The nanobody covered a patch of helices and adjoining loops on the TRM10-type methyltransferase domain of tRNA (guanine(9)-N1)-methyltransferase from Eremothecium gossypii, a surface where leucines lay among acidic and basic side chains. Every structure and every effect on binding described here was predicted by computation, and none was measured.

Target sequence: TPRVNVNQKDSGIKVIIDCAFDELMNEKEIVSLSTQITRAYSANKRENHFADVKVTSFNKRLKERFDCGLKGANYDAWKHFEFTDESALPTTNAVYLTADTDETLETLEPGTTYIVGGIVDKNRHKALCYNKAKELGIPTRRLPIGEYIKLCGRKVLTTTHVIQIMLRYFDNHDWKEAFESVLPARKLAE

Starting nanobody sequence: EVQLVESGGGVVQPGGSLRLSCAASGSSLRLFPSAWYRQAPGKQRELVALIIGDKIIDSADSVKGRFTISRVNAKDTVYLQMNSLRPEDTALYYCYMMFISVIGDEHYWGQGTLVTVSS

Computed backbone of the complex, before any changes:
Amino acid sequence: TPRVNVNQKDSGIKVIIDCAFDELMNEKEIVSLSTQITRAYSANKRENHFADVKVTSFNKRLKERFDCGLKGANYDAWKHFEFTDESALPTTNAVYLTADTDETLETLEPGTTYIVGGIVDKNRHKALCYNKAKELGIPTRRLPIGEYIKLCGRKVLTTTHVIQIMLRYFDNHDWKEAFESVLPARKLAE
Amino acid sequence: EVQLVESGGGVVQPGGSLRLSCAASGSSLRLFPSAWYRQAPGKQRELVALIIGDKIIDSADSVKGRFTISRVNAKDTVYLQMNSLRPEDTALYYCYMMFISVIGDEHYWGQGTLVTVSS
């Protein structure tokens, strides 16, 4: 059974996973981030729509993890999913997604780049990505999860969940279905 | 080229205090986060405290209430005030600074300043 959906449509969006925070993670968190990125690729090749995904600041321990610990991944061959050691972020036609802003994202717009922070920190570094976006003049938005569903427990989504939700949105442009189809049942309390 | 210079380490008795400082030279970029890390022999480097602007973003649980990170905004200098020192605080302390711009980020580490807490 093929692990790739050969009938995918181009969502028209770009996604950057901003991995500039290697120094702020311990070894277990680096491994977790590598797993989340790998799962994001799995979603990007399996869902009905794909995005053009780029992992930036791909250096240091995260790169070492992919090069040495995940040799079989062959990430250089990943379709619609590239890695670069460059750290520059776009400031035009770009939105930095973060939970630490009050402004919600209404729609995903083809031609726009959506930046997701590549950090696993158990919410230790409060507002880190928001503050980076603010310093760079990049608009911030949060996913409209509370507008459509009530979350149980922590309101922290993994990098994988964020990307998969965004791809699912394009199926019918319905945030509620995207959230409910991706998030585990325990997160979707009553 | 940016260089980070740490100072303020030394030998102190348990319960004592030290103030570490870290000054960046040669920088014309915006300083984004500044942090202090420490590494005891045989252990992994760990974050002690992180500051963005004048807001403390993170501190290790083991140092909360005892260590305070601060920054002088007019200078690229960050401090770590260390109070109520314990023998387990003995480590090489490193300054870390991240400088950001639209064309990219730069990450700098100091060479470290040794703190020894012994009776």

Residues were numbered sequentially along each chain, without an antibody numbering scheme. In the starting model, the nanobody's CDR1 and CDR3 met the target helix bearing Leu128, Asn131, Lys132, Glu135 and Leu136. CDR2 lay against the target's Arg124–Lys126 loop, CDR3 also reached the region from Ser87 to Thr91, and framework residues Tyr37 and Trp109 flanked the target's Glu23. All mutations were in the nanobody. Each design was built on and compared with the best so far, called the reference, which was initially the starting sequence.

D58S/S101T ranked about level with the reference and was not kept. In CDR2, Asp58 had rested against the target's Arg124 and His125, with a salt bridge to the first and a hydrogen bond to the second. The smaller, neutral serine retained only the hydrogen bond. Position 101 in CDR3 grazed the target's Leu136 as either serine or threonine. Elsewhere, the nanobody's Met98 gained packing on Phe21, while its Phe32 and Val102 lost theirs on Leu128 and Thr91, respectively. The salt bridge appeared dispensable, although these shifts could have masked a cost.

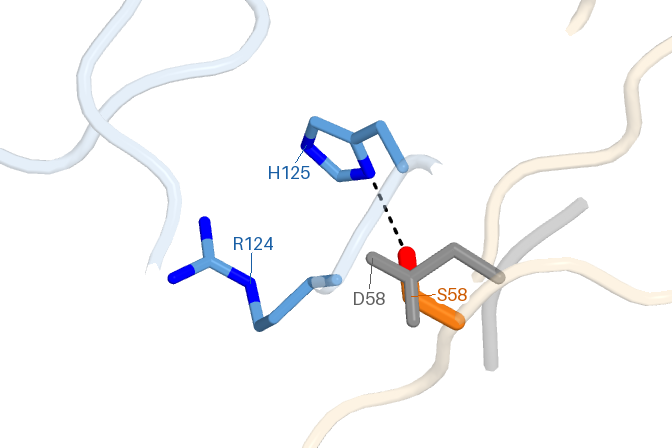
D58S beside target Arg124 and His125, with the old side chain in gray, the new one in orange and target residues in blue. Each close-up shows one of several predicted models, with close polar atoms joined by dashes; the text follows the consensus of the predictions, so the two can differ.

With G104Y/D105E, both in CDR3, predicted affinity was essentially unchanged, and the reference stood. Asp105 had formed a salt bridge with the target's Lys132 and a backbone hydrogen bond to Ser87, while sitting near the like charge of Asp18. Glutamate preserved all of this, and its longer side chain also reached the target's Ala20 and hydrogen-bonded to Ser57. Tyr104, despite its size, only brushed Ser87. Either acid seemed to suit position 105, but the added contacts brought no net gain.

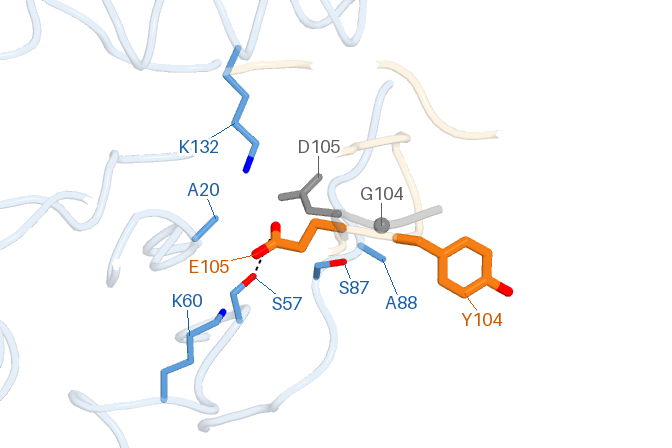
G104Y/D105E with target Ala20, Ser57, Lys60, Ser87, Ala88 and Lys132.

The single mutation F32N was predicted to diminish binding and was dropped. The Phe32 ring in CDR1 had lain across the target's Leu128, Asn131 and Lys132. Asparagine replaced that packing with a hydrogen bond to Asn131, and several CDR2 contacts with His125 disappeared as neighboring residues rearranged. A small amide probably could not make up for a broad nonpolar face covering the leucine and the hydrocarbon portions of the other two side chains.

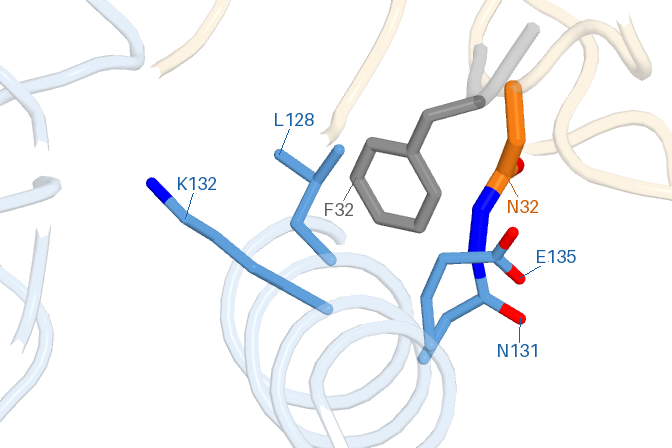
F32N against target Leu128, Asn131, Lys132 and Glu135.

M98Y/G104W made the nanobody far less likely to bind, by the model, and was discarded. Both CDR3 residues had been only lightly engaged, Met98 near the target's Ala20 and Lys132, and Gly104 near Ser87 and Ala88. The design could not be placed reliably on the target, so its contacts were unknown. Two bulky rings may have crowded the interface or reshaped the loop. Tyrosine had been tolerated at 104, which argued against a strict need for glycine there.

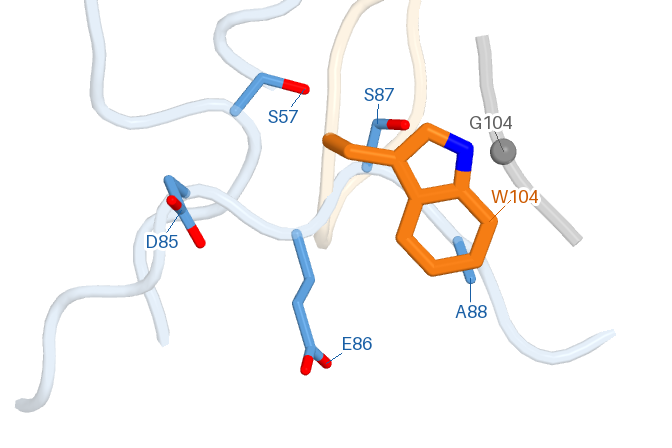
G104W, laid onto the reference pose, near target Ser57 and Asp85–Ala88.

Predicted affinity decreased sharply for F32M/D105G, which was also set aside. No dependable binding mode emerged. Methionine kept position 32 nonpolar but lacked the flat ring, while glycine removed the carboxylate that had paired with the target's Lys132 and may have loosened CDR3. Both original residues had contacted that lysine, so the pair plausibly weakened one site from two directions.

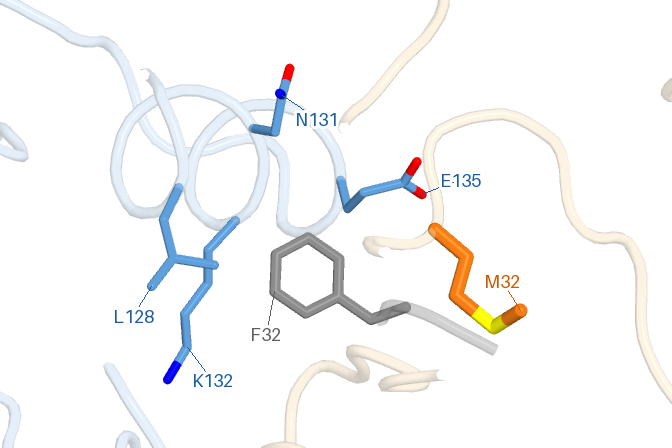
F32M beside target Leu128, Asn131, Lys132 and Glu135.

F32D/D105K ranked far lower than the reference and was not carried forward. Its position on the target was uncertain. In the reference geometry, Asp32 would have brought a charge against the target's Leu128, and Lys105 would have faced Lys132 with a like charge. Any attraction between the new lysine and the target's Asp18 was apparently insufficient, though the two mutations could not be judged separately.

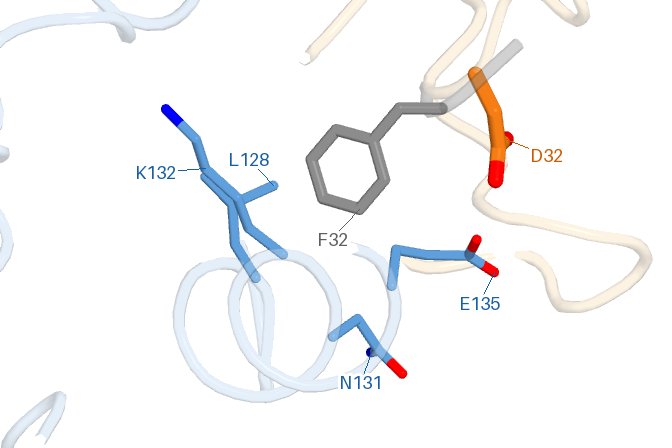
F32D, overlaid on the reference pose, with target Leu128, Asn131, Lys132 and Glu135.

For F32L/Y96H, the model predicted greatly diminished binding, and the reference was retained. Tyr96, at the base of CDR3, had packed on the target's Glu23. Histidine offered a smaller, more polar ring there, and leucine offered less surface than Phe32 to the target helix. With no trustworthy complex to inspect, reduced packing at either site was only a possible explanation.

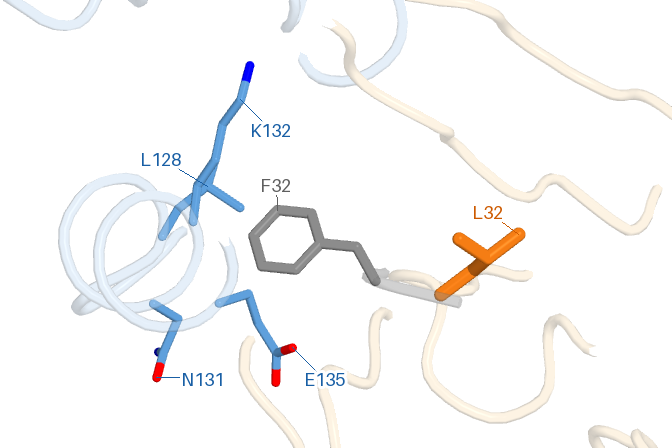
F32L, superposed on the reference pose, facing target Leu128, Asn131, Lys132 and Glu135.

The CDR3 pair I100F/S101D ranked much lower and was abandoned. Ile100 had nestled against the target's Lys132, Glu135 and Leu136, with Ser101 at the edge of Leu136. The model found no convincing placement for this design. Phenylalanine may have been too large for the isoleucine's niche, or aspartate may have been unwelcome near a leucine and the acidic Glu135.

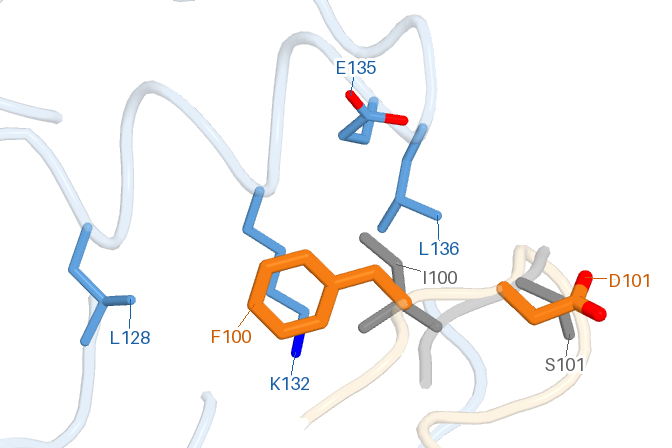
I100F/S101D with target Leu128, Lys132, Glu135 and Leu136.

I103A was predicted to boost binding, and this design became the reference. The CDR3 residue made only glancing contact with the target's Ala88, both before and after the mutation, so the contacts did not explain the gain. Trimming a branched side chain that did little at the interface may have let the loop settle more easily.

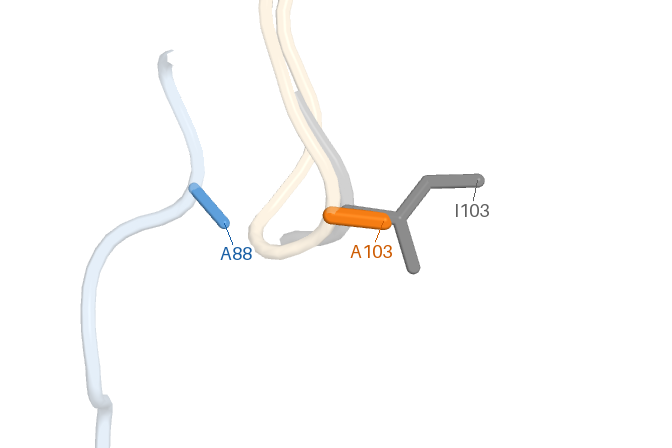
I103A next to target Ala88.

R30K/D58N ranked higher still, and both mutations were carried forward. In CDR1, Arg30 had scarcely reached the target's Glu135, whereas Lys30 packed against it and formed a salt bridge. Asn58 kept the packing on Arg124 and His125 and the hydrogen bond to His125 that Asp58 made in this reference. The new charge pair was the more visible explanation, but neither mutation was tested alone. As with serine earlier, position 58 managed without a negative charge.

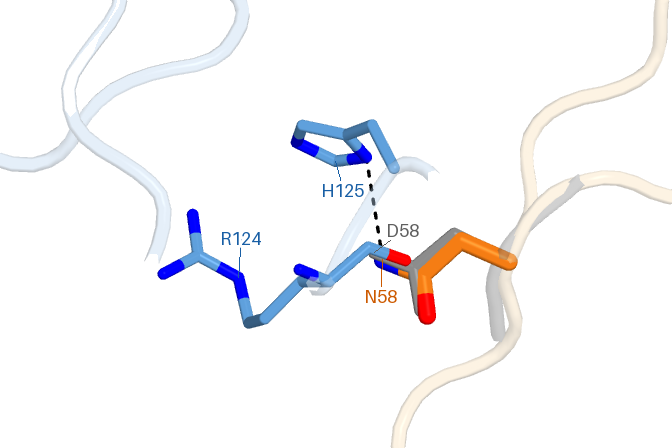
D58N beside target Arg124 and His125.

D54S/V102P left predicted affinity about where it was and was not adopted. Position 54 in CDR2 had no persistent contact with the target in either form. In CDR3, proline reproduced valine's packing on the target's Thr91 and Leu136, as well as its backbone-to-backbone hydrogen bond with Leu89. A compact nonpolar side chain of either shape seemed to fit. Small changes around the nanobody's Lys30 and Asn58 had no evident net effect.

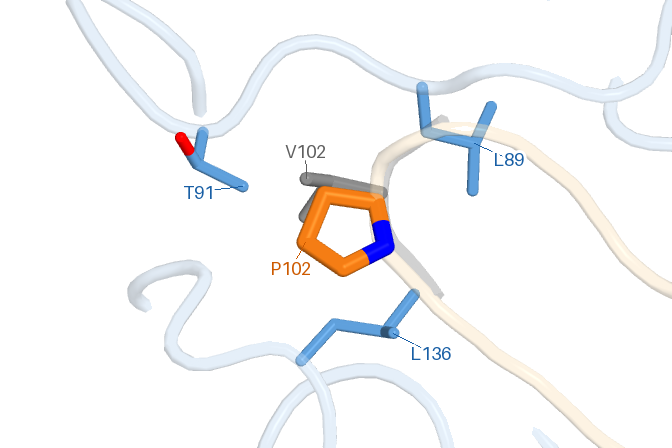
V102P among target Leu89, Thr91 and Leu136.

By the model, I100N was far less likely to bind, so Ile100 stayed. Asparagine still lay against the target's Lys132 and Leu136, but it put a polar amide where hydrocarbon had been. The nanobody's Val102 lost its backbone hydrogen bond to Leu89 and its packing on Leu136, and its His107 lost a hydrogen bond to Lys60. New packing elsewhere did not compensate. This single mutation suggested that Ile100 both covered a nonpolar spot and held the rest of CDR3 in position.

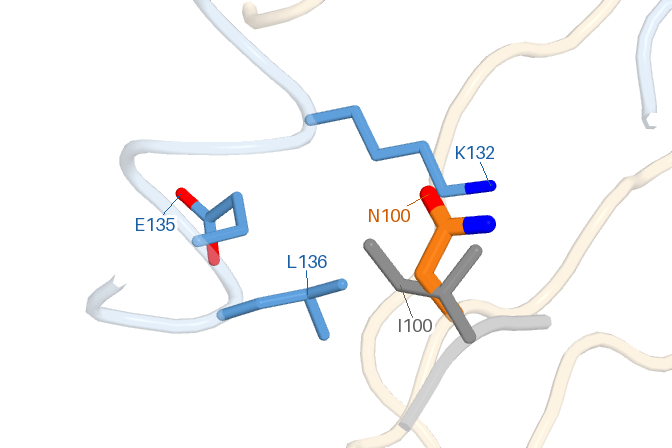
I100N against target Lys132, Glu135 and Leu136.

Y96K/S101N produced a large decrease in predicted affinity and was rejected. Lysine might have been expected to pair with the target's Glu23, but it removed the ring that had packed there, and no reliable complex was obtained. Asn101 also enlarged a polar residue at the edge of the target's Leu136. Both designs that replaced Tyr96 had now fared badly, though each carried a second mutation that could have been responsible.

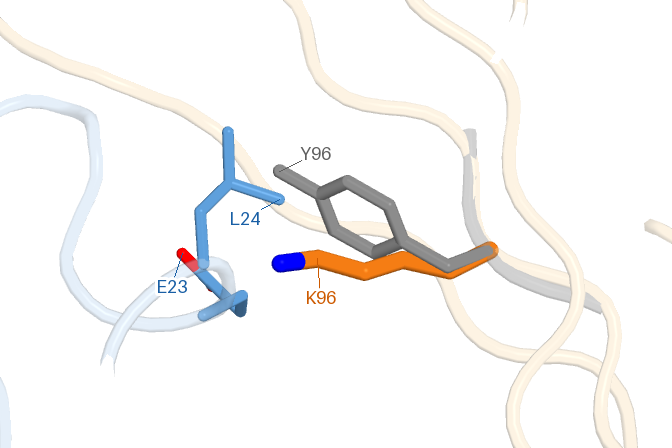
Y96K, placed on the reference pose, near target Glu23 and Leu24.

The CDR2 pair I52L/G53R ranked on a par with the reference, which remained in place. Leu52 packed on the target's Asn131 just as Ile52 did in this reference. Arg53 formed a salt bridge with Glu135, where glycine had made no lasting contact, and the nanobody's Leu50 gained packing on His125. The extra salt bridge may have added little because it was exposed to solvent or because Lys30 already engaged that glutamate.

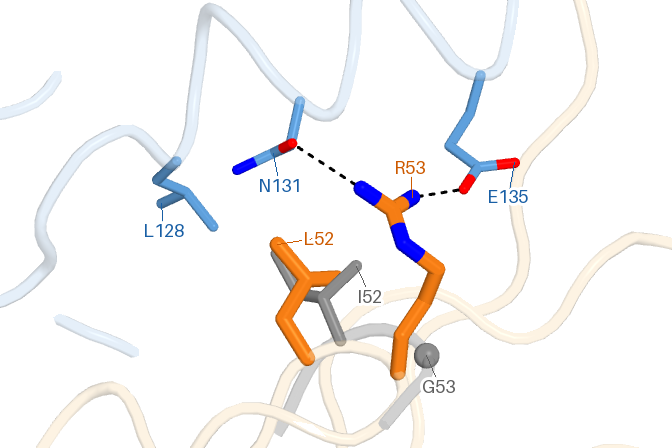
I52L/G53R with target Leu128, Asn131 and Glu135.

Predicted affinity increased with P33L/V102P, and the pair entered the reference. Pro33 in CDR1 had made no consistent contact, while leucine reached the target's Leu24 and packed against it, as the nanobody's Leu50 also did. Pro102 again preserved valine's contacts with Leu89, Thr91 and Leu136. Since V102P had been neutral alongside D54S, the new leucine packing was the likelier source of the gain, although P33L was never isolated.

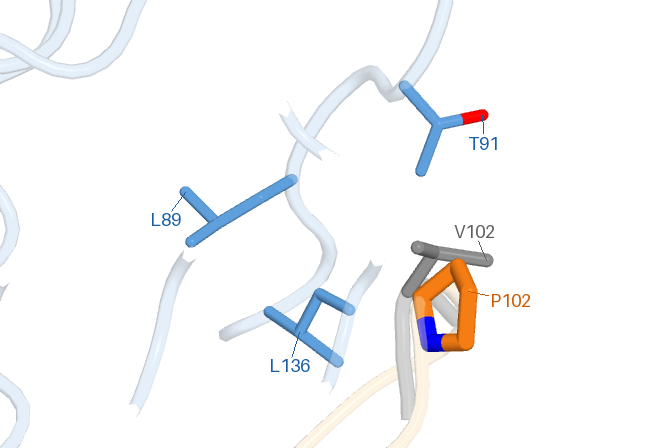
V102P with target Leu89, Thr91 and Leu136.

This design, carrying R30K/P33L/D58N/V102P/I103A, was the best overall. It ranked far higher than the starting nanobody, and its interface was predicted with confidence.

Final nanobody sequence: EVQLVESGGGVVQPGGSLRLSCAASGSSLKLFLSAWYRQAPGKQRELVALIIGDKIINSADSVKGRFTISRVNAKDTVYLQMNSLRPEDTALYYCYMMFISPAGDEHYWGQGTLVTVSS

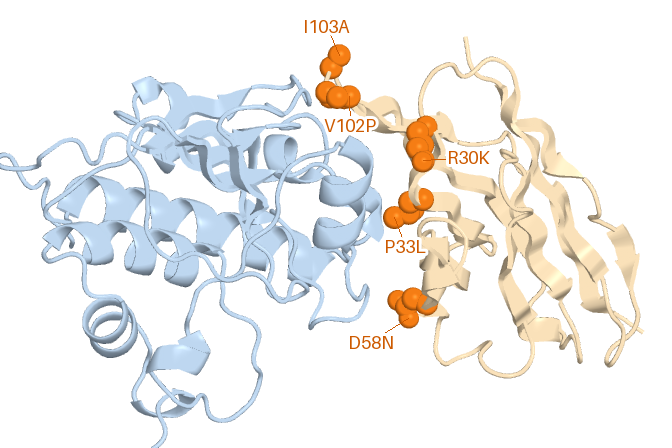
The whole final complex, with the target in pale blue, the nanobody in pale orange and the side chains that differ from the start as orange spheres.

Taken together, the predictions favored a binder that covered the target's Leu128–Leu136 helix with well-fitted nonpolar side chains. The clearest evidence was for the nanobody's Phe32, over Leu128, Asn131 and Lys132, and its Ile100, against Lys132 and Leu136. Around these, the model favored valine or proline at 102 against Thr91 and Leu136, and a small alanine at 103. Leu33 against the target's Leu24 and Lys30 against Glu135 were supported only as members of pairs. The better designs also kept an acid at 105 facing Lys132, Tyr96 on Glu23, and a hydrogen-bonding side chain at 58 for His125, which did not need to be charged.

The changes to avoid, by these predictions, were polar replacements at 32 and 100. Paired mutations gave less certain warnings against losing the ring at 32, the tyrosine at 96 or the acid at 105, and against adding aromatic bulk at 100 or at 98 and 104 together. Extra hydrogen bonds and salt bridges did not reliably raise predicted affinity, and they were most useful, if at all, when the nonpolar packing stayed intact.